The binder covers a mixed surface on its target, a LAGLIDADG domain-containing protein from Calditrichota. LAGLIDADG homing endonucleases are a family of DNA-cutting enzymes. Every structure here is computed, and so is every outcome: each variant is judged by how favorable a structure predictor finds its interface, and nothing is measured.

Target sequence: MTQEQKLQKLIALLESYNIPVKSDRGNFRGGLVRYRDAYYFYMNRKLDVDAKIRLIEREFKNWPLESEEGQRVLQQLLEQPVS

Starting binder sequence: GKKEIKKEIEKLLKELEKNFDDHELMNEIANLIEKLERKDQEKDIKKAKKILAKAIGDPDAVVEVLADDKDYSFMEKARITLHFMIELAIEKHQ

A model of the two together, with the target as the first chain:
Amino acid sequence: MTQEQKLQKLIALLESYNIPVKSDRGNFRGGLVRYRDAYYFYMNRKLDVDAKIRLIEREFKNWPLESEEGQRVLQQLLEQPVS
Amino acid sequence: GKKEIKKEIEKLLKELEKNFDDHELMNEIANLIEKLERKDQEKDIKKAKKILAKAIGDPDAVVEVLADDKDYSFMEKARITLHFMIELAIEKHQ
């Protein structure tokens, strides 16, 4: 699986859990943001693919997901080898 | 000095009230705030948040960056929060 393919699968997973991925040009890297009942993954548009993947992976360590199924799918994606 | 930085921040915060959708203005504000001591940073970030919460139409808005403190500085979390609140305000006005 290529780095780009891995990134797209991670984004699709986030969106499948109602966590929209948003990009912006501010002076920041990004992270998981909570507002009221909703979560958003907010990410700097200029990050390269590897940096985006690392950002998402780092945030998942402390991600308060409520679904065991989502956690298992996420863990499978994070364990996929990068070619 | 410090007094001059604080005066410029106050000026730019008044501009933010008029231009709550301006990400570059926010970058300028945050860059100046970053030059201050932590107590002063917290104070001015709180002011910026109040301005944006009012623009959002949610004066009690709480935006939480869930990143590990070991991976993110106080100012990086603040930048994420403030820019996210700009996007919320834009959505509410569209």
């Amino acid at each position: 699986m290529t780095q780009e393919q891995k990134l797209q699968k991670l984004i699709a997973l986030l969106e499948s859990y109602n966590i929209p991925v948003k990009s912006d040009r501010g002076n920041f890297r990004g992270g998981l943001v909570r507002y009221r009942d909703a979560y958003y993954f907010y990410m700097n548009r200029k990050l390269d693919v590897d940096a985006k993947i690392r950002l998402i992976e780092r945030e998942f360590k402390n991600w308060p997901l409520e679904s065991e199924e989502g956690q298992r799918v996420l863990q499978q994606l994070l364990e996929q080898p990068v070619s | 000095g410090k007094k001059e930085i604080k005066k410029e921040i106050e000026k730019l915060l008044k501009e933010l009230e008029k231009n709550f959708d301006d990400h570059e203005l926010m970058n300028e504000i945050a860059n100046l705030i970053e030059k201050l001591e932590r107590k002063d940073q917290e104070k001015d970030i709180k002011k910026a948040k109040k301005i944006l919460a009012k623009a959002i139409g949610d004066p009690d808005a709480v935006v939480e960056v869930l990143a590990d403190d070991k991976d993110y500085s106080f100012m990086e979390k603040a930048r994420i929060t403030l820019h996210f609140m700009i996007e919320l305000a834009i959505e509410k006005h569209q």

The covered surface has three parts. Its center is a pair of strands, G30 to Y35 and Y39 to Y42, rich in aromatic side chains. Beside them lies a patch with mixed charge, made of K22 and D24 on a strand and the loop from R25 to R29. On the other side, a helix offers L55, R58 and E59.

The binder is a minibinder of 94 residues that meets this surface with two helices and a loop. From helix 2, H23 reaches D24 and N27 reaches the target's own N27. In the loop, E64 and L66 form backbone-to-backbone hydrogen bonds with the target's R34 and L32, while D71 and Y72 lie near R58. From helix 4, E76 pairs with R29, I80 and H83 cover F28, F84 sits among V33, Y35, Y40 and Y42, L88 packs against Y35, and E91 pairs with K22. One feature looks awkward: E87 lies close to D24, and both are negatively charged.

### Step 1: A67S

The edit gives a small loop residue a hydroxyl group. In the starting design, A67 makes only light contact with the target's E59. The variant performs on a par with the current lead in silico, so the starting design stays in place. S67 now hydrogen-bonds to E59, as a polar side chain can. One added hydrogen bond at this spot seems to count for little.

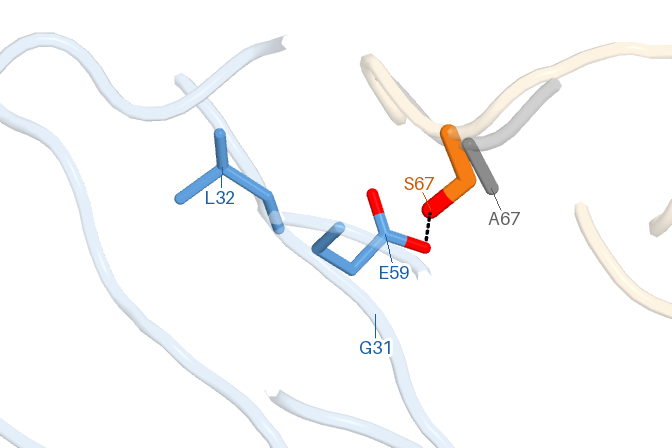
Close-up of A67S, with the old side chain in gray, the new one in orange and the target's G31, L32 and E59 in blue. Only one of the repeated predictions is pictured each time, with dashes for its possible hydrogen bonds; the discussion ignores those that don't recur across predictions.

### Step 2: D68N and L88T

Two edits come together. D68, in the loop, lies lightly against the target's N62, and D68N removes its charge. L88, on helix 4, packs against Y35, and L88T replaces a greasy side chain with a smaller, more polar one. The pair underperforms the current lead in silico by a large margin, and the lead is kept. The model no longer places the binder with any certainty, so there are no new contacts to read. Losing hydrophobic cover over Y35 is a plausible cause, but the two edits are not separated.

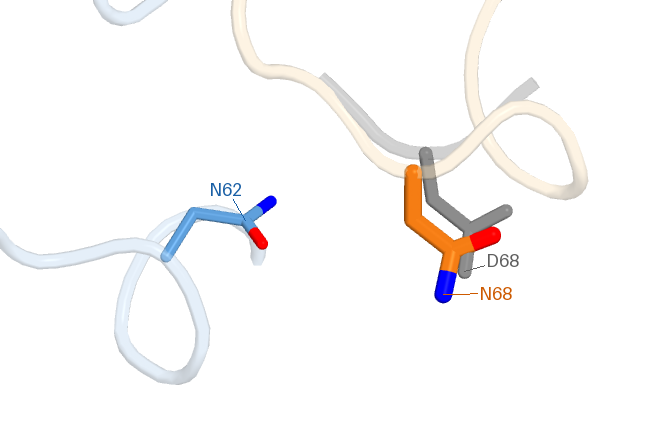
Close-up of D68N, with the target's N62.

### Step 3: D71Q and E76M

Both edits remove a negative charge near target arginines. D71, in the loop, packs against R58, and its backbone hydrogen-bonds to R29. E76, on helix 4, forms a salt bridge with R29 and a hydrogen bond to that residue's backbone. Again the variant underperforms by a wide margin in silico, and the lead does not change. No dependable pose remains. Lost charge pairing with R29 may contribute, though the step cannot say which edit does the damage.

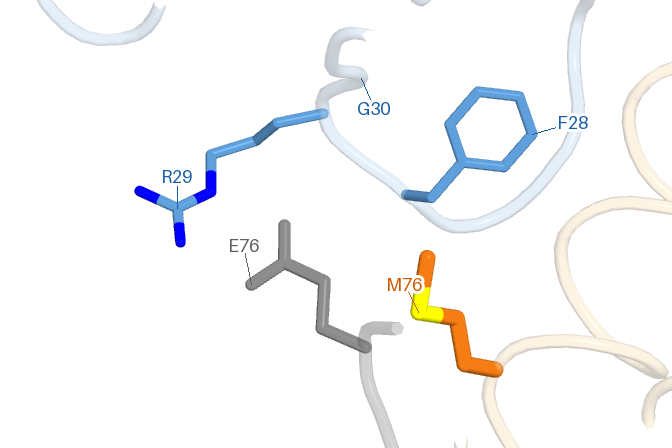
Close-up of E76M, laid onto the earlier design's pose, with the target's F28, R29 and G30.

### Step 4: F84Y

F84 sits on helix 4 and packs against V33, Y35, Y40 and Y42. The edit keeps the aromatic ring and adds a hydroxyl. In silico the variant neither outperforms nor underperforms the current lead, which is retained. Y84 packs against the same four residues, which probably explains the even result. Elsewhere the modelled contacts shift: H23 and N27 lose their hydrogen bonds, while H83 gains one to D24.

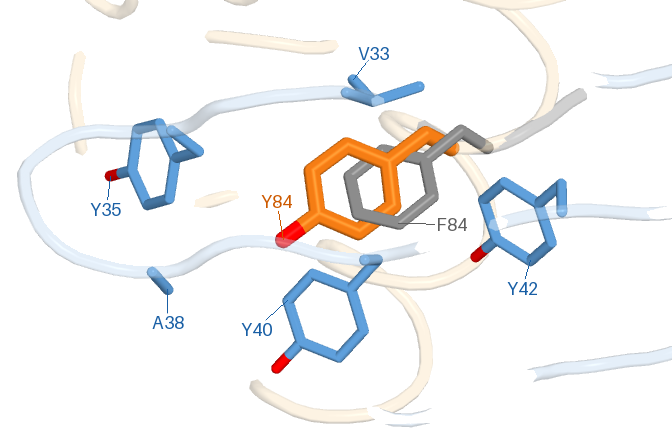
Close-up of F84Y, with the target's V33, Y35, A38, Y40 and Y42.

### Step 5: E64D and I80A

Here both edits shorten a side chain. E64, in the loop, packs against R34, forms a salt bridge with it and shares a backbone-to-backbone hydrogen bond. I80, on helix 4, packs against F28 and G30. This pair plainly underperforms in silico, and the lead stands. D64 keeps the salt bridge and the backbone bond but loses its packing on R34, while A80 keeps F28 and loses G30. Less buried surface is the likely theme, with the blame unassigned between the two.

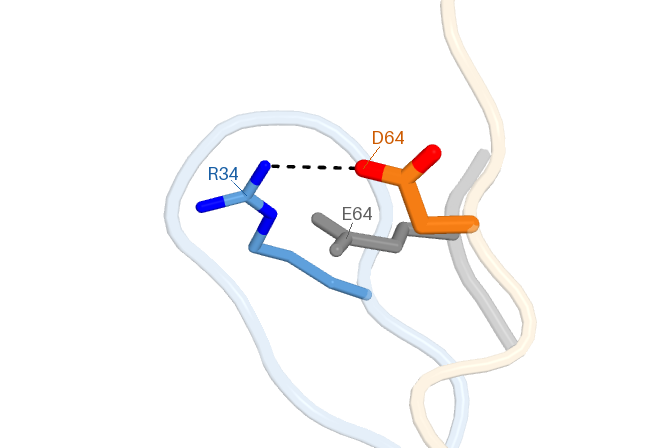
Close-up of E64D, with the target's R34.

### Step 6: V63E

V63 is a loop residue next to E64, lightly touching V33, R34 and Y35. The edit swaps a small hydrophobic side chain for a longer, charged one. The variant underperforms the current lead by a large margin in silico, so the lead is unchanged. The predicted pose loses its certainty. As a single edit, this one can be held responsible, and the likely reason is that a charge fits poorly where V33 and Y35 are close by, even with R34 near.

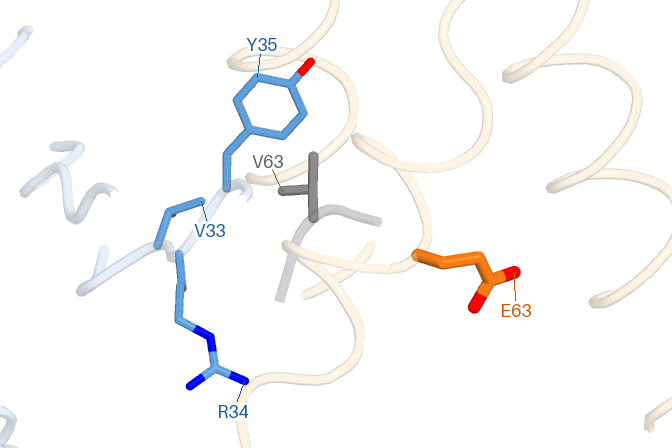
Close-up of V63E, laid onto the earlier design's pose, with the target's V33, R34 and Y35.

### Step 7: A67V

The edit returns to position 67, where alanine lies lightly against E59, and this time adds hydrophobic bulk. Predicted performance is level with the current lead, which carries on. V67 brushes G30, G31, L32 and E59 without settling firmly on any of them, and Y72 loses its hydrogen bond to E59. Touching more residues lightly appears to bring no clear gain.

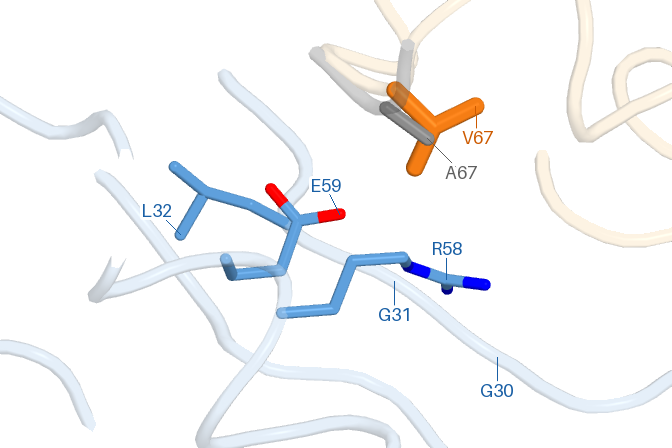
Close-up of A67V, with the target's G30, G31, L32, R58 and E59.

### Step 8: A61L and I80Y

Two edits add bulk. A61, in the loop, just reaches Y35, and I80, on helix 4, packs against F28 and G30. Together they underperform in silico, and badly, leaving the lead as it was. The model offers no trustworthy placement. Extra size may be hard to fit at one or both positions, but the step does not isolate either.

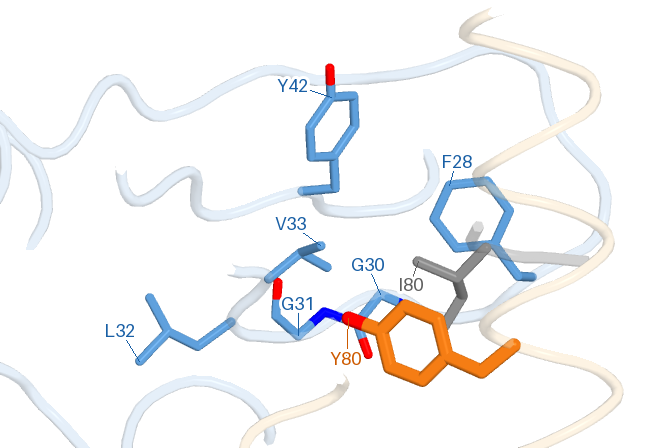
Close-up of I80Y, with the target's F28, G30, G31, L32, V33 and Y42.

### Step 9: N27F and Y72F

Both edits trade polar groups for a plain aromatic ring. N27, on helix 2, packs against the target's N27 and hydrogen-bonds to its backbone. Y72, in the loop, packs against G30 and R58, with hydrogen bonds to R58, E59 and the backbone of G30. The variant holds even with the current lead in silico and does not replace it. F27 and F72 keep only light contacts, and all those hydrogen bonds vanish, as phenylalanine has no polar side-chain group to make them. Why this costs nothing visible is not explained by the contacts.

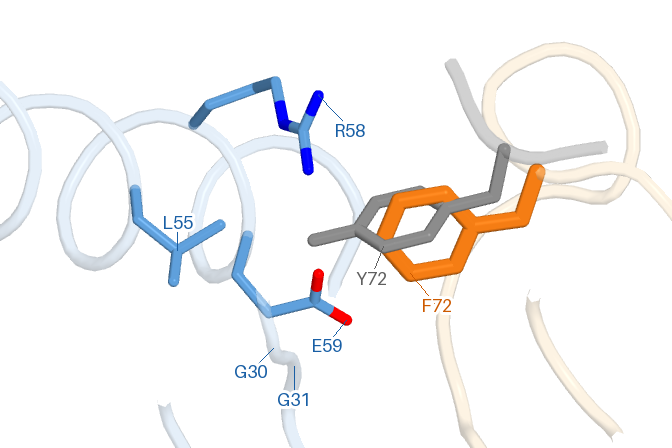
Close-up of Y72F, with the target's G30, G31, L55, R58 and E59.

### Step 10: L66A

L66 lies in the loop, where it shares a backbone-to-backbone hydrogen bond with L32 and packs against L32, R34 and Y39. The edit cuts the side chain down to a methyl group. This variant outperforms the current lead in silico by a clear margin and becomes the new lead, so A66 is carried forward. A66 keeps the backbone bond and its packing on L32 and Y39, but loses R34. Other contacts go too, including the salt bridge from E76 to R29. The contacts show losses only, so they do not explain the gain.

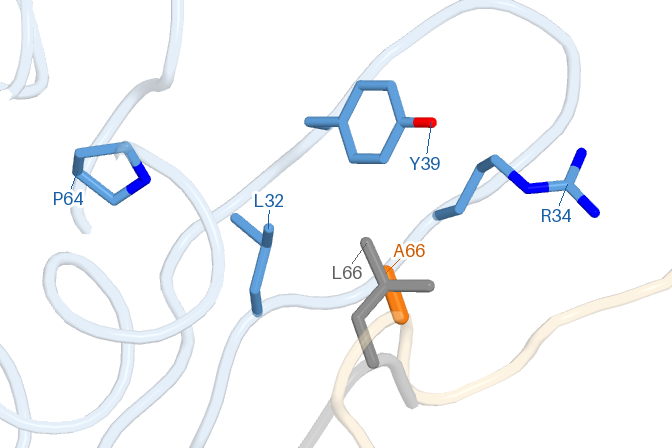
Close-up of L66A, with the target's L32, R34, Y39 and P64.

### Step 11: A67S and E87M

A67S, already tried alone on the starting design, now joins an edit on helix 4. A67 lightly touches L32 and E59. E87 packs against D24 and Y42, with its negative charge close to that of D24. The pair outperforms the current lead by a large margin in silico, and both edits are carried forward. S67 touches the same residues as before. M87 packs against K22 and Y42, and H83 now packs against Y42 as well. Relief of the repulsion between E87 and D24 is a reasonable inference, and A67S alone made no clear difference earlier, but E87M is never tested by itself.

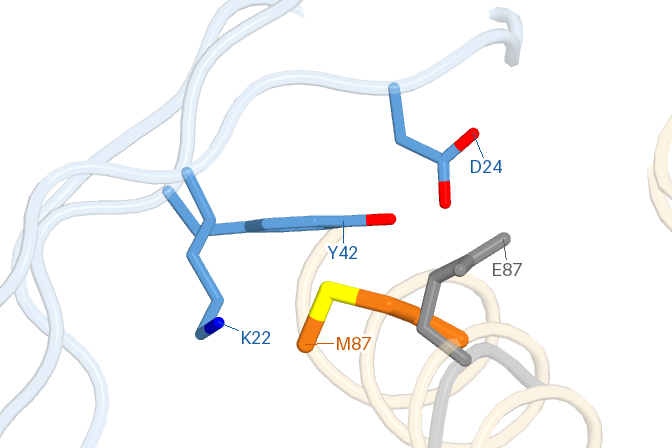
Close-up of E87M, with the target's K22, D24 and Y42.

### Step 12: D69G and E76D

D69, in the loop, has no lasting contact with the target. E76, on helix 4, packs against F28 and hydrogen-bonds to the backbone of R29. One edit removes a side chain, and the other shortens one while keeping its charge. In silico the result is a tie with the current lead, which remains. D76 no longer reaches the target, probably because it is shorter. In this design, those contacts from position 76 seem dispensable, at least alongside D69G.

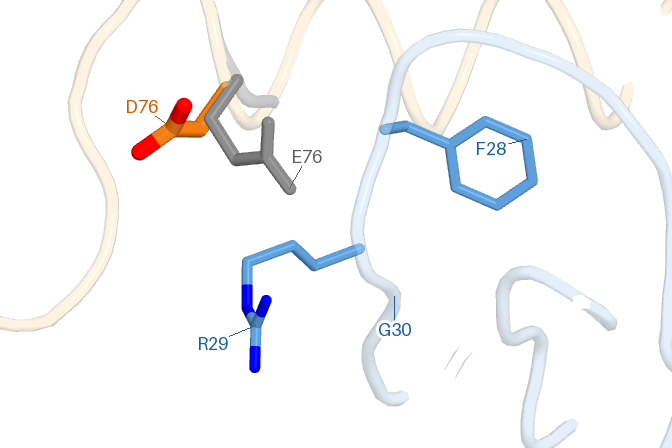
Close-up of E76D, with the target's F28, R29 and G30.

### Step 13: V62E and I90K

V62, in the loop, lies lightly against R34, Y35 and R36, and V62E brings a negative charge near the two arginines. I90, on helix 4, makes no lasting contact, and I90K gives it a positive charge. The variant's predicted standing is about that of the current lead, which is kept. E62 touches the same residues just as lightly, while K90 forms a salt bridge with D24, a natural match of opposite charges. That new pairing brings no visible overall benefit.

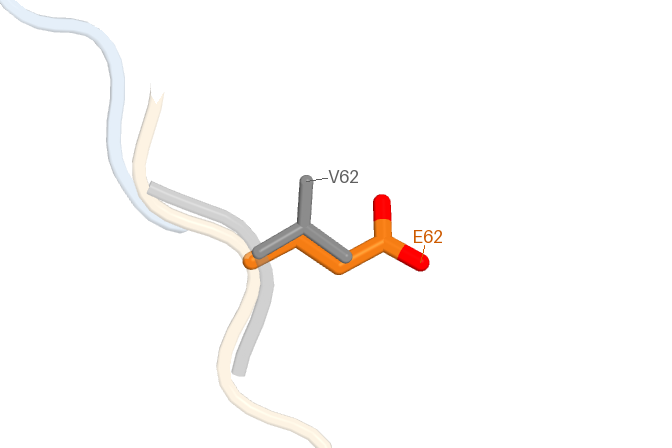
Close-up of V62E, where no target residue is close enough to be drawn.

### Step 14: V62E

The edit at V62 is now made alone, starting from the same light contacts with R34, Y35 and R36. Once more the variant and the current lead are roughly equal in silico, and the lead stays. E62 gains no firm contact with either arginine. Opposite charge alone seems not to help when the side chain does not engage its partner.

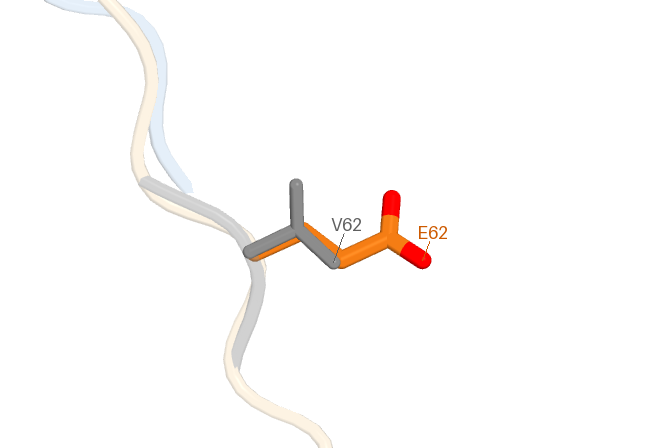
Close-up of V62E made alone, where no target residue is close enough to be drawn.

### Step 15: A66L

This edit reverses an earlier one. A66 shares its backbone-to-backbone hydrogen bond with L32 and packs against L32 and Y39. Restoring leucine leaves predicted performance about where it was, and A66 is retained. L66 regains packing on R34 and keeps the other contacts. The advantage alanine showed in step 10 is therefore not mirrored here, and the contacts do not say why.

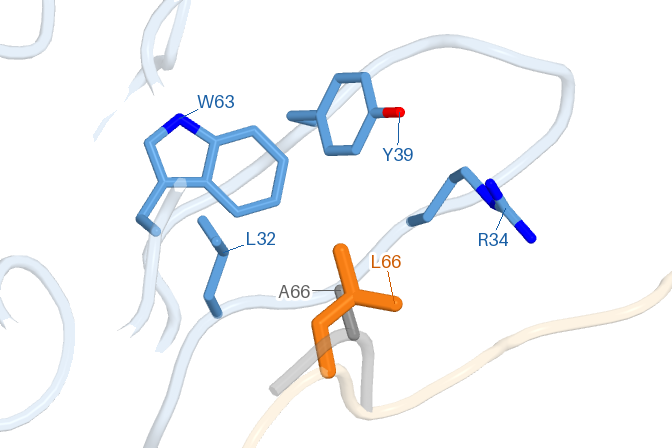
Close-up of A66L, with the target's L32, R34, Y39 and W63.

### Step 16: A61S

A61, in the loop, sits lightly against Y35. The edit adds a hydroxyl with little extra size. It draws level with the current lead in silico without displacing it. S61 touches Y35 as lightly as alanine did, so a small polar group appears to be tolerated.

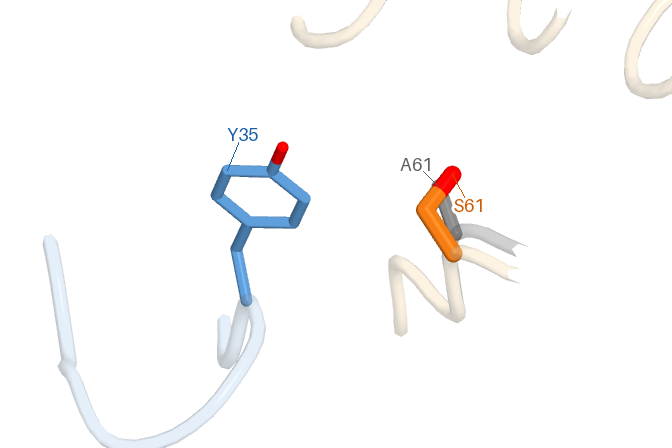
Close-up of A61S, with the target's Y35.

### Step 17: D71Y

In the current lead, D71 packs against R58 and forms a salt bridge with it. The edit replaces the charge with a large aromatic ring. No clear difference in predicted performance follows, and D71 stays. Y71 still packs against R58 but cannot form the salt bridge, having no negative charge. Retained packing may offset that loss.

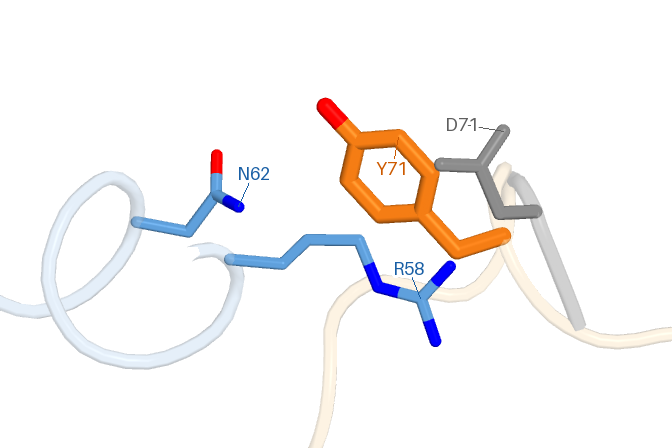
Close-up of D71Y, with the target's R58 and N62.

### The resulting design

The best design overall is the one reached in step 11. It differs from the start by L66A, A67S and E87M, and it outperforms the start in silico by a large margin, with a confidently predicted interface.

Final binder sequence: GKKEIKKEIEKLLKELEKNFDDHELMNEIANLIEKLERKDQEKDIKKAKKILAKAIGDPDAVVEVASDDKDYSFMEKARITLHFMIMLAIEKHQ

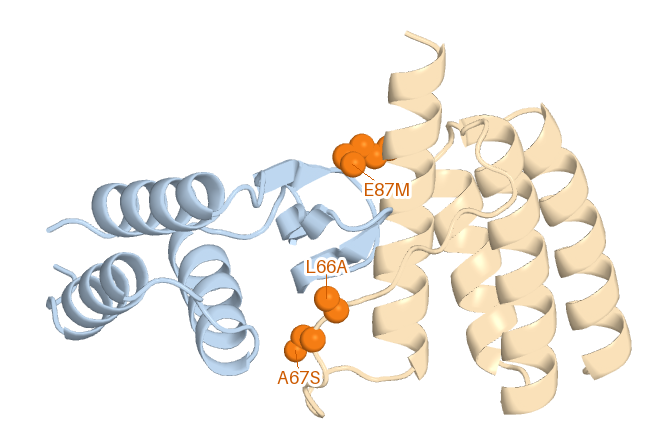
The whole final complex, with the target in pale blue, the binder in pale orange and the side chains that differ from the start as orange spheres.

### What this target wants from a binder

The predictions favor a loop that runs along the target's strand, with E64 and residue 66 sharing backbone hydrogen bonds with R34 and L32. Position 66 accepts alanine or leucine; alanine is clearly better in the original design and merely equal later. Position 63 wants a small hydrophobic side chain, and glutamate there is the clearest thing to avoid. Its neighbor, position 62, tolerates the same glutamate, so the rule belongs to the position and not to the whole loop.

On helix 4, position 84 calls for an aromatic ring over V33, Y40 and Y42, and phenylalanine and tyrosine serve equally. Near D24 and Y42, the neutral, hydrophobic M87 looks preferable to an acid, though it arrived together with A67S. Isoleucine at 80 and leucine at 88 are prudent choices against F28 and Y35, since their replacements appear only in pairs that do worse, which leaves each one's own effect open.

Other contacts look more negotiable. Serine or valine at 67, serine at 61 and tyrosine at 71 change little, and so does losing the hydrogen bonds of N27 and Y72 together. At 76, aspartate is tolerated alongside D69G, while methionine appears only in a failed pair with D71Q. The broader lesson is that adding a hydrogen bond or a salt bridge at the rim does not reliably improve the prediction. Keeping the hydrophobic contacts, and keeping like charges apart, is the safer guide here.